# Side-chain changes in a minibinder against a SnoaL-like protein

The target was a SnoaL-like protein from *Microbacterium agarici*.

Target sequence: MEINLPSDCGNAPRTIIVGEFVAKWAQGESDAVAEWLADEARWSIVGEGTHLGPRGSREAIPRITAERLDVLSIVAHGRFASCDGYLEAGTTRIAFSHVFRFAGASKSAKVAELRTYLVQTS

Starting binder sequence: NNDYMDVEIYKEGDYAVAKDLDTGEILARAIAENEEMLLLAVQRHVQLSLFMAEDAGKKKLKVYLSKEIGKRIAKIVKKEYAPDSDKIEIVQ

Backbone model:
Amino acid sequence: MEINLPSDCGNAPRTIIVGEFVAKWAQGESDAVAEWLADEARWSIVGEGTHLGPRGSREAIPRITAERLDVLSIVAHGRFASCDGYLEAGTTRIAFSHVFRFAGASKSAKVAELRTYLVQTS
Amino acid sequence: NNDYMDVEIYKEGDYAVAKDLDTGEILARAIAENEEMLLLAVQRHVQLSLFMAEDAGKKKLKVYLSKEIGKRIAKIVKKEYAPDSDKIEIVQ
Repeated sequence: MEINLPSDCGNAPRTIIVGEFVAKWAQGESDAVAEWLADEARWSIVGEGTHLGPRGSREAIPRITAERLDVLSIVAHGRFASCDGYLEAGTTRIAFSHVFRFAGASKSAKVAELRTYLVQTS
Repeated sequence: NNDYMDVEIYKEGDYAVAKDLDTGEILARAIAENEEMLLLAVQRHVQLSLFMAEDAGKKKLKVYLSKEIGKRIAKIVKKEYAPDSDKIEIVQ
């Protein structure tokens, strides 16, 4: 998989964590994604449902085997972050957004709430 | 008002922008080249702003959608957040 992260998002610990999370999510690495989810995490995929806890990662990984991930932006504010980008496989392109609430402000805090939007754009 | 966070979401060229009206800070920008990407960007900006308002201890988020966002997107987003009307108000 080709992985492109935004060059202008800075090097804040939260930004790095989001980049790693999204890359693992895009790769379908559900166990790696689960390590960032709090025990009471809520992961809502709009139009699909809400998944609870670390095991929710199994239901939240992309349904396509992407060949390319382009993360267009990462924004971080304290214990919040968001990102958007594209997944591509062949002629299929899926635009996504993730919005994160971490359990606390520390760099080791896990994700407490996550909201994901997906739309096929080609 | 310390009880409210006020956010404007508007278009700037092919971007959707979220701006905190109390501080003037640009909270986020996202590419929105077409209607479906604009919807996705607005949804993202609303959710991010709601998390920020909650963490700041605000009683409510008020989101002002510019007219360029369009009535279809405003209706979808208002419907999405209607169950949370005690925490968020969306106006156009």

All structures and binding outcomes described here were computed predictions, not measurements.

## Candidate 1: E25S+Q43M+M52T

With E25S+Q43M+M52T, predicted target engagement was comparable to that of the starting design, which remained the parent, the design on which further changes were made. In the binder's first helix, Met52 had rested against target His77 and Phe80, whereas the shorter threonine only grazed Phe80. Met43 lay against target Tyr117 as glutamine had, and loop residue 25 lost a marginal contact with target His77. Elsewhere, Tyr117 exchanged hydrogen bonds for extra packing, so gains and losses may have cancelled.

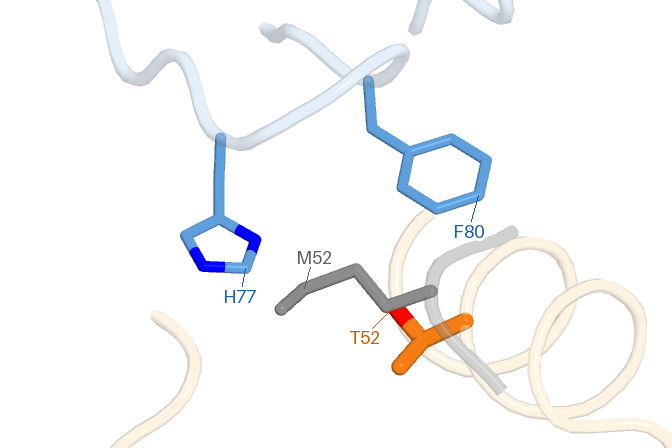
M52T beside target His77 and Phe80, with the old side chain gray, the new one orange and target residues blue. Dashes in these pictures mark polar contacts in a single prediction; the discussion ignores those that don't recur across predictions.

## Candidate 2: E25D+L48I

What was modeled here was E25D+L48I, and it appeared to leave binding unaffected. The branched Ile48 in the first helix kept leucine's contact with target Val99 and also reached Phe80 and Ala81, while binder Asp25 had no stable partner. The broader hydrophobic contact brought no evident advantage, and the parent was retained.

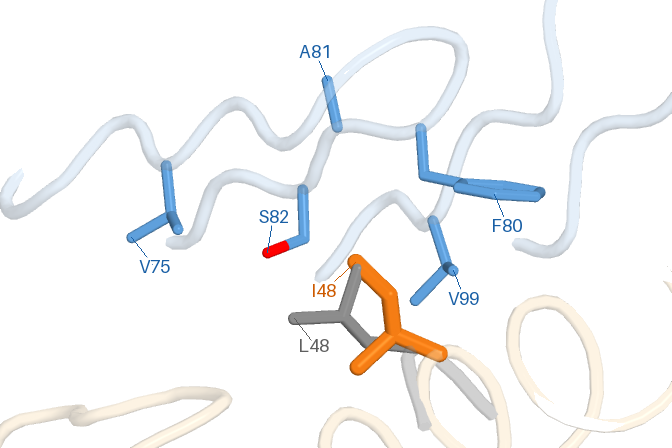
L48I among target Val75, Phe80, Ala81, Ser82 and Val99.

## Candidate 3: A28V

Predicted affinity for A28V was improved, and this candidate became the parent. Residue 28, in the binder's third strand, only brushed target Val75 as either alanine or valine, and binder Met52 lost its contact with target His77. A larger aliphatic group is a reasonable neighbor for Val75, but the contacts did not explain the gain.

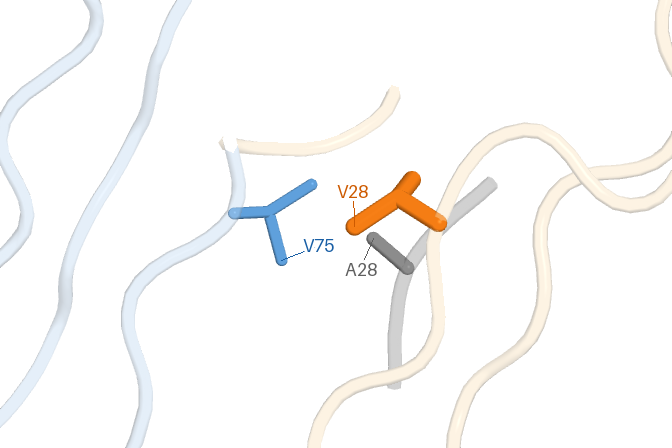
A28V next to target Val75.

## Candidate 4: F51W+M52I

It seemed that F51W+M52I left predicted affinity where it was, and neither change was kept. Phe51 in the first helix had covered target Phe80, Val99, Phe100, Arg101 and Glu113, and the larger indole of tryptophan extended this patch to Arg115. Binder Ile52 added target His77 to methionine's contact with Phe80. The loss of a hydrogen bond from binder Tyr81 to target Tyr117 may have offset the extra packing.

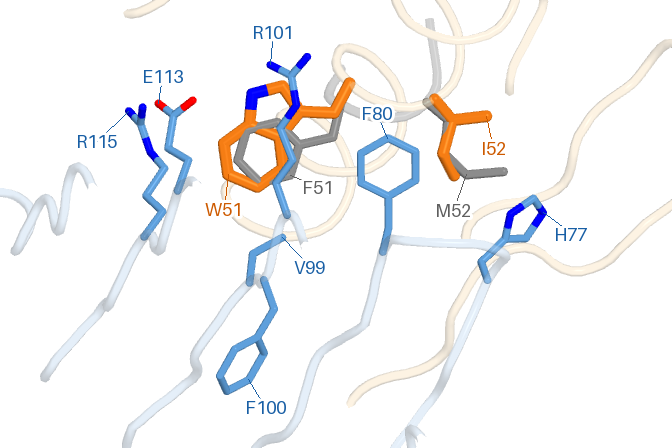
F51W+M52I with target His77, Phe80, Val99, Phe100, Arg101, Glu113 and Arg115.

## Candidate 5: R44K+E54D+E80F

The effect of R44K+E54D+E80F was to reduce predicted engagement relative to the parent, which was retained. In the first helix, Lys44 preserved the salt bridge to target Asp84 but lacked arginine's hydrogen bonds to Ser73 and Ser82, while Asp54 still paired with target Arg101. In the second helix, Phe80 of the binder met target Val46 but gave up glutamate's salt bridge to Arg115 and hydrogen bond to Tyr117. Either set of polar losses could have been responsible.

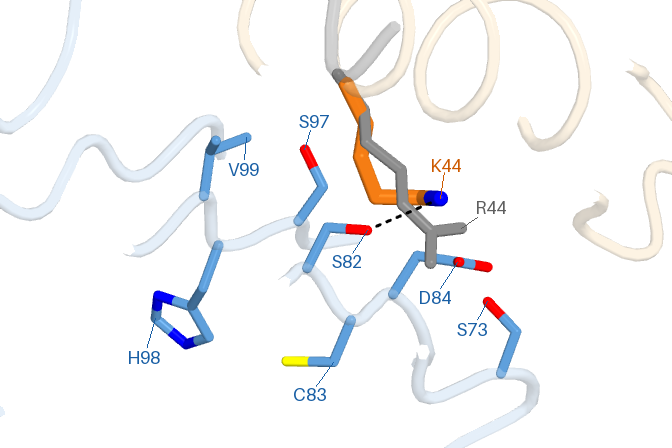
R44K near target Ser73, Ser82, Asp84, Ser97 and Val99.

## Candidate 6: A41I+F51W+D55E

When A41I+F51W+D55E was modeled, it appeared to enhance binding, and all three first-helix changes passed into the parent. Ile41 reached target Asp84, where alanine had made no lasting contact. Trp51 again extended the aromatic patch to target Arg115. Glu55 kept aspartate's salt bridge to target Arg79 and its contact with Phe80, though not its bridge to Arg101. Larger side chains may have filled the interface more fully, but no single change could be credited.

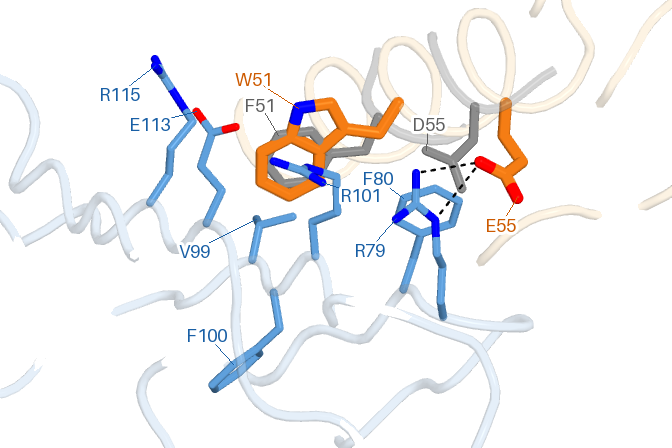
F51W+D55E with target Arg79, Phe80, Val99, Arg101, Glu113 and Arg115.

## Candidate 7: R44Y+W51I

Predicted affinity for R44Y+W51I was severely compromised, and the candidate was dropped. Binder Arg44 had paired with target Asp84 and hydrogen-bonded to Ser73 and Ser82. The binder now sat in a different orientation, with the uncharged tyrosine against target Val99, Glu113 and Arg115. Of tryptophan's broad patch, Ile51 retained only target Phe80. Removing a charged anchor and an aromatic one together probably undid the original arrangement.

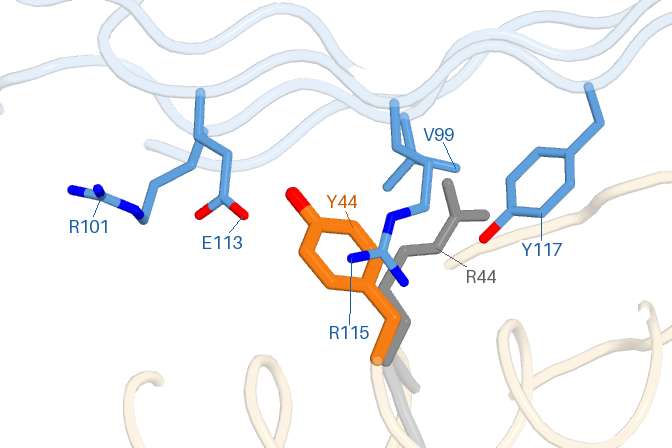
R44Y with target Val99, Arg101, Glu113, Arg115 and Tyr117, the old binder superimposed on the new pose.

## Candidate 8: M37F+Q43L+Q47E

M37F+Q43L+Q47E, all in the first helix, seemed to leave predicted affinity far lower, so the parent stood. Phe37 stayed on target Tyr86 but exchanged Gly85 for Leu72 and Ala95, and binder Glu33 lost its hold on that tyrosine. Leu43 still lay against target Tyr117. Glu47 turned glutamine's hydrogen bond with target Arg115 into a salt bridge. The rigid ring may have disturbed its surroundings, or the new charge may have been costly to bury beside target Val99.

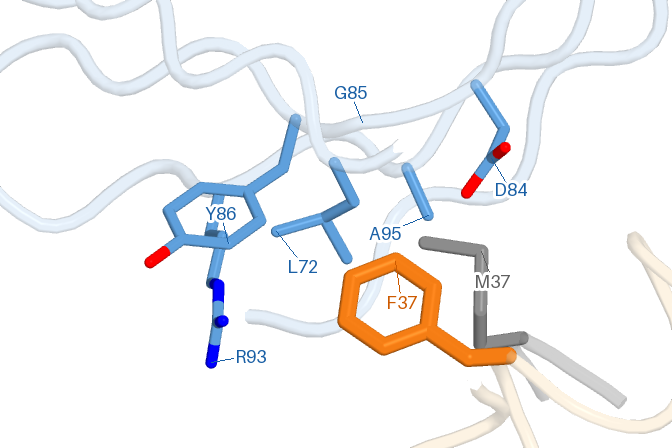
M37F among target Leu72, Gly85, Tyr86 and Ala95.

## Candidate 9: W51L

W51L reduced predicted engagement relative to the parent and was not kept. Leucine touched target Phe80 and Arg101 but no longer reached Val99, Phe100, Glu113 or Arg115. Hydrogen bonds from binder Leu40 to target Ser97 and from binder Gln47 to target Arg115 also disappeared. This isolated change suggested that hydrophobicity alone was insufficient at position 51, where a broad aromatic face could span both nonpolar residues and the stems of charged ones.

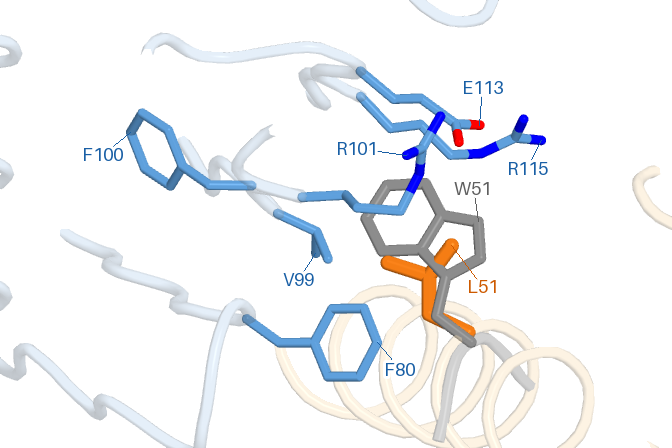
W51L facing target Phe80, Val99, Phe100, Arg101, Glu113 and Arg115.

## Candidate 10: Q47W+W51Q

The modeled pair Q47W+W51Q appeared to impair binding, and the parent was retained. Trp47 lay against target Glu113 and Arg115, without glutamine's hydrogen bond to Arg115 or its contact with Val99. Gln51 reached only target Phe80, and the binder shifted on the surface. An indole one helical turn away apparently did not substitute for the one at position 51.

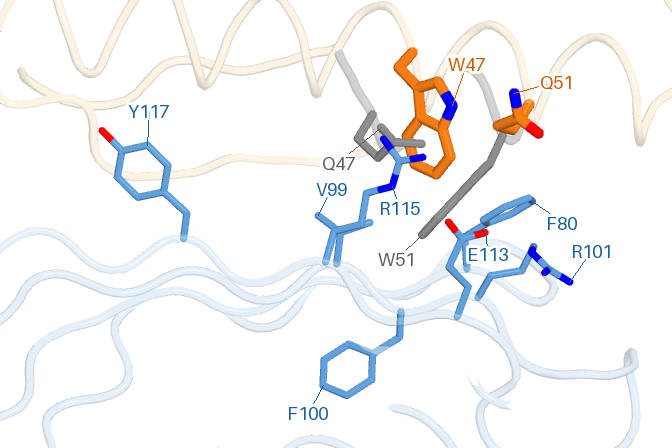
Q47W+W51Q with target Phe80, Val99, Arg101, Glu113, Arg115 and Tyr117.

## Candidate 11: I31V

Predicted affinity for I31V was essentially unaltered, and the parent kept isoleucine. Both side chains at this third-strand position made only glancing contact with target Asp84, so removing one carbon presumably took little from the interface.

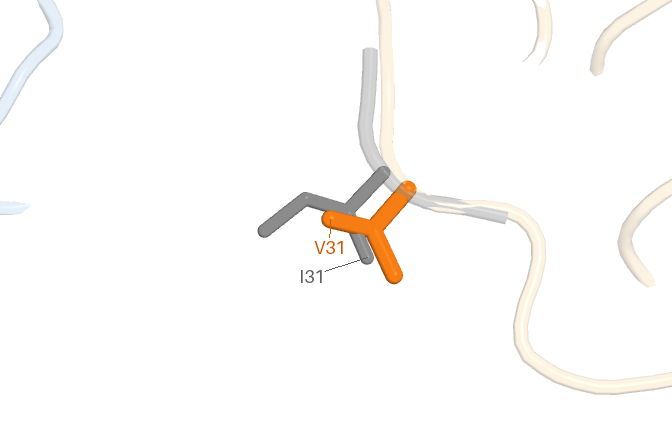
I31V, with no target residue near enough to be drawn.

## Candidate 12: E33S+E55L

It seemed that E33S+E55L left predicted affinity lower, and the pair was discarded. Glu33, in a binder loop, had packed against and hydrogen-bonded to target Tyr86, whereas serine found no steady partner. Leu55 lay against target Arg79 and Phe80 but could not form glutamate's salt bridge. Polar links near both ends of the first helix were thus removed, and either loss may have mattered.

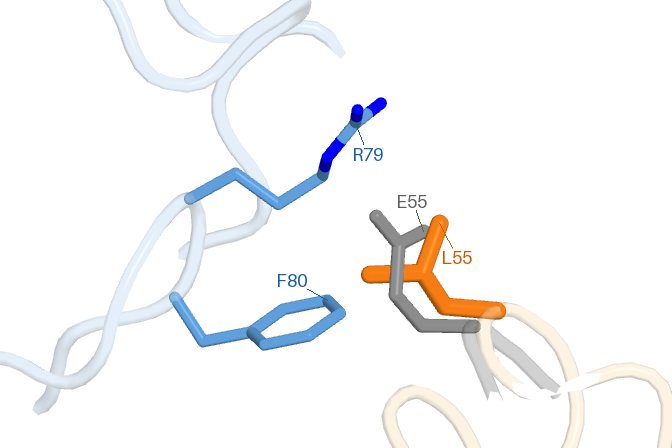
E55L beside target Arg79 and Phe80.

## Candidate 13: L27G+M52I

L27G+M52I improved predicted engagement and gave the new parent. Ile52 contacted both His77 and Phe80 of the target, where the parent's methionine had reached only His77. In the third strand, residue 27 traded a faint contact with target His77 for one with Val75. Better packing at position 52 was a possible cause, but M52I had brought no net gain in candidate 4, so the explanation remained uncertain.

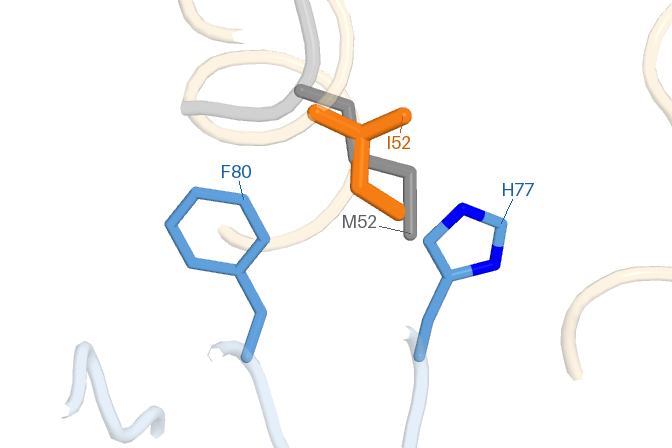
M52I beside target His77 and Phe80.

## Candidate 14: L40R+L48I+E55L

What was modeled next was L40R+L48I+E55L, and it appeared to impair binding greatly, leaving the parent in place. The binder could not be positioned reliably, so its new contacts were unknown. Leu40 in the first helix had occupied a largely hydrophobic patch of target Ala95, Phe96, Tyr117 and Val119, probably a poor setting for arginine. Leu55 also removed the charge that had paired with target Arg79. L48I, facing target Phe80 and Val99, had been tolerated in candidate 2 and was a less likely cause.

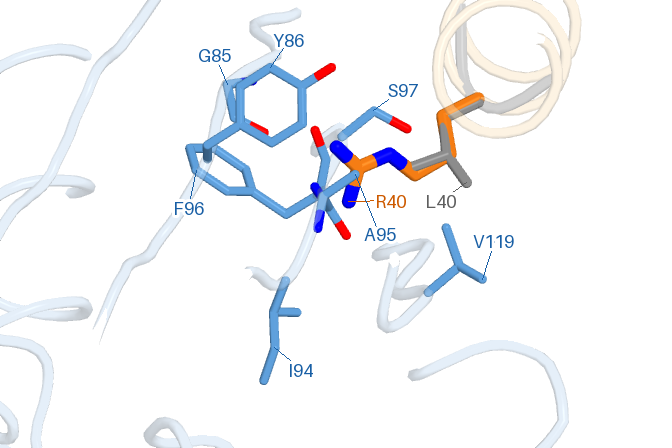
L40R near target Tyr86, Ala95, Phe96, Ser97 and Val119, the variant superimposed on the parent's pose.

## Candidate 15: V28A+R44K

Predicted affinity for V28A+R44K was improved, and both changes were carried forward. The restored Ala28 only skimmed target Val75, against which valine had by now packed. Lys44 kept the salt bridge to target Asp84 and the hydrogen bond to Ser82, lost the bond to Ser73, and added packing against Asp84. These contacts did not clearly explain the gain. They did suggest that lysine could serve here, and that candidate 5 had suffered from its other changes or its different background.

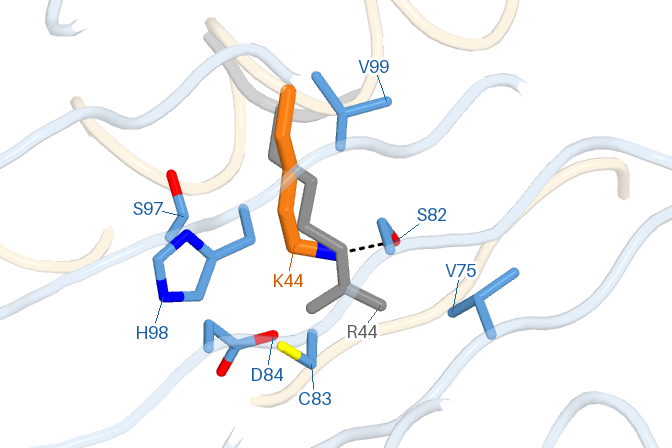
R44K among target Val75, Ser82, Cys83, Asp84, Ser97 and Val99.

## Candidate 16: G27L+M37K

G27L+M37K seemed to leave predicted affinity higher, and this candidate became the parent. Lys37 preserved methionine's packing against target Tyr86 and added a salt bridge to Asp84, a dual role suited to a long aliphatic chain with a charged tip. The restored Leu27 lay against target His77 and formed a backbone hydrogen bond with it, although binder Ile52 lost target Phe80. Either change could have supplied the gain.

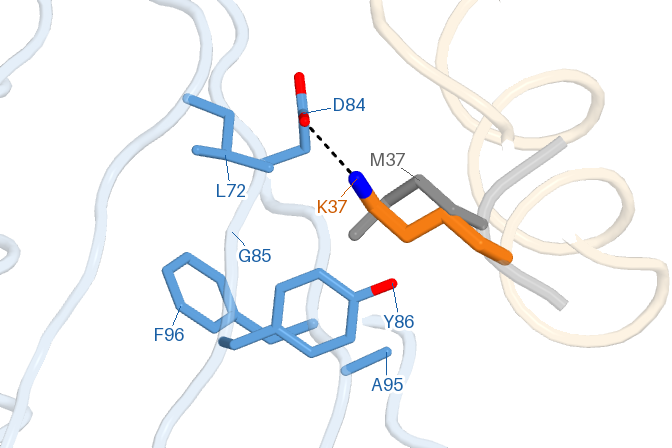
M37K among target Leu72, Asp84, Gly85, Tyr86, Ala95 and Phe96.

## Candidate 17: Q47E+I52V

With Q47E+I52V, predicted engagement was sharply reduced relative to the parent, which was retained. Val52 kept isoleucine's contact with target His77, but binder Leu27 lost its backbone hydrogen bond there. Glu47 again replaced a hydrogen bond to target Arg115 with a salt bridge. Q47E was never tried alone, yet both candidates carrying it fell steeply. Stripping water from a carboxylate beside target Val99 may have cost more than the ion pair returned.

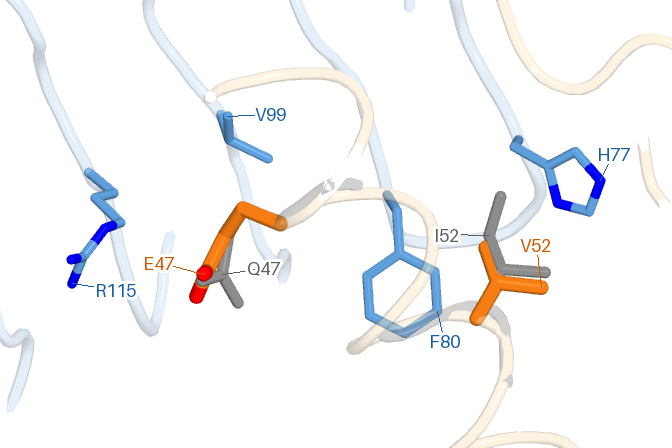
Q47E+I52V with target His77, Phe80, Val99 and Arg115.

## The final design and what the predictions favored

Candidate 16 was the best overall, with a confidently modeled interface and far better predicted binding than the start. Positions 27 and 28 had reverted, leaving the net changes M37K+A41I+R44K+F51W+M52I+D55E.

Final binder sequence: NNDYMDVEIYKEGDYAVAKDLDTGEILARAIAENEEKLLLIVQKHVQLSLWIAEEAGKKKLKVYLSKEIGKRIAKIVKKEYAPDSDKIEIVQ

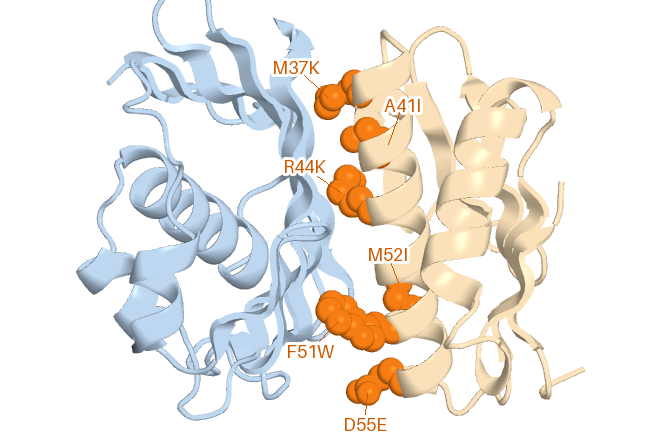
The final complex, with the target pale blue, the binder pale orange and side chains that differ from the start as orange spheres.

The predictions favored a helix laid across the target's strands, combining hydrophobic packing with well-placed charges. Its packing came from leucine at binder position 40 against target Ala95, Phe96, Tyr117 and Val119, leucine or isoleucine at 48, and a broad aromatic at 51 over target Phe80, Val99 and Arg101. Isoleucines at 41 and 52 accompanied gains, though neither was tested alone.

Around target Asp84, the favored designs carried lysine or arginine at binder position 44, joined in the best by lysine at 37. They also kept an acidic residue at 55 for target Arg79, glutamate at 33 for target Tyr86, glutamate at 80 for target Arg115, and neutral glutamine at 47.

The clearest thing to avoid was a smaller, nonaromatic residue at binder position 51. Combined changes also argued against arginine at 40, tyrosine at 44, leucine at 55 and glutamate at 47, even though that glutamate formed a salt bridge.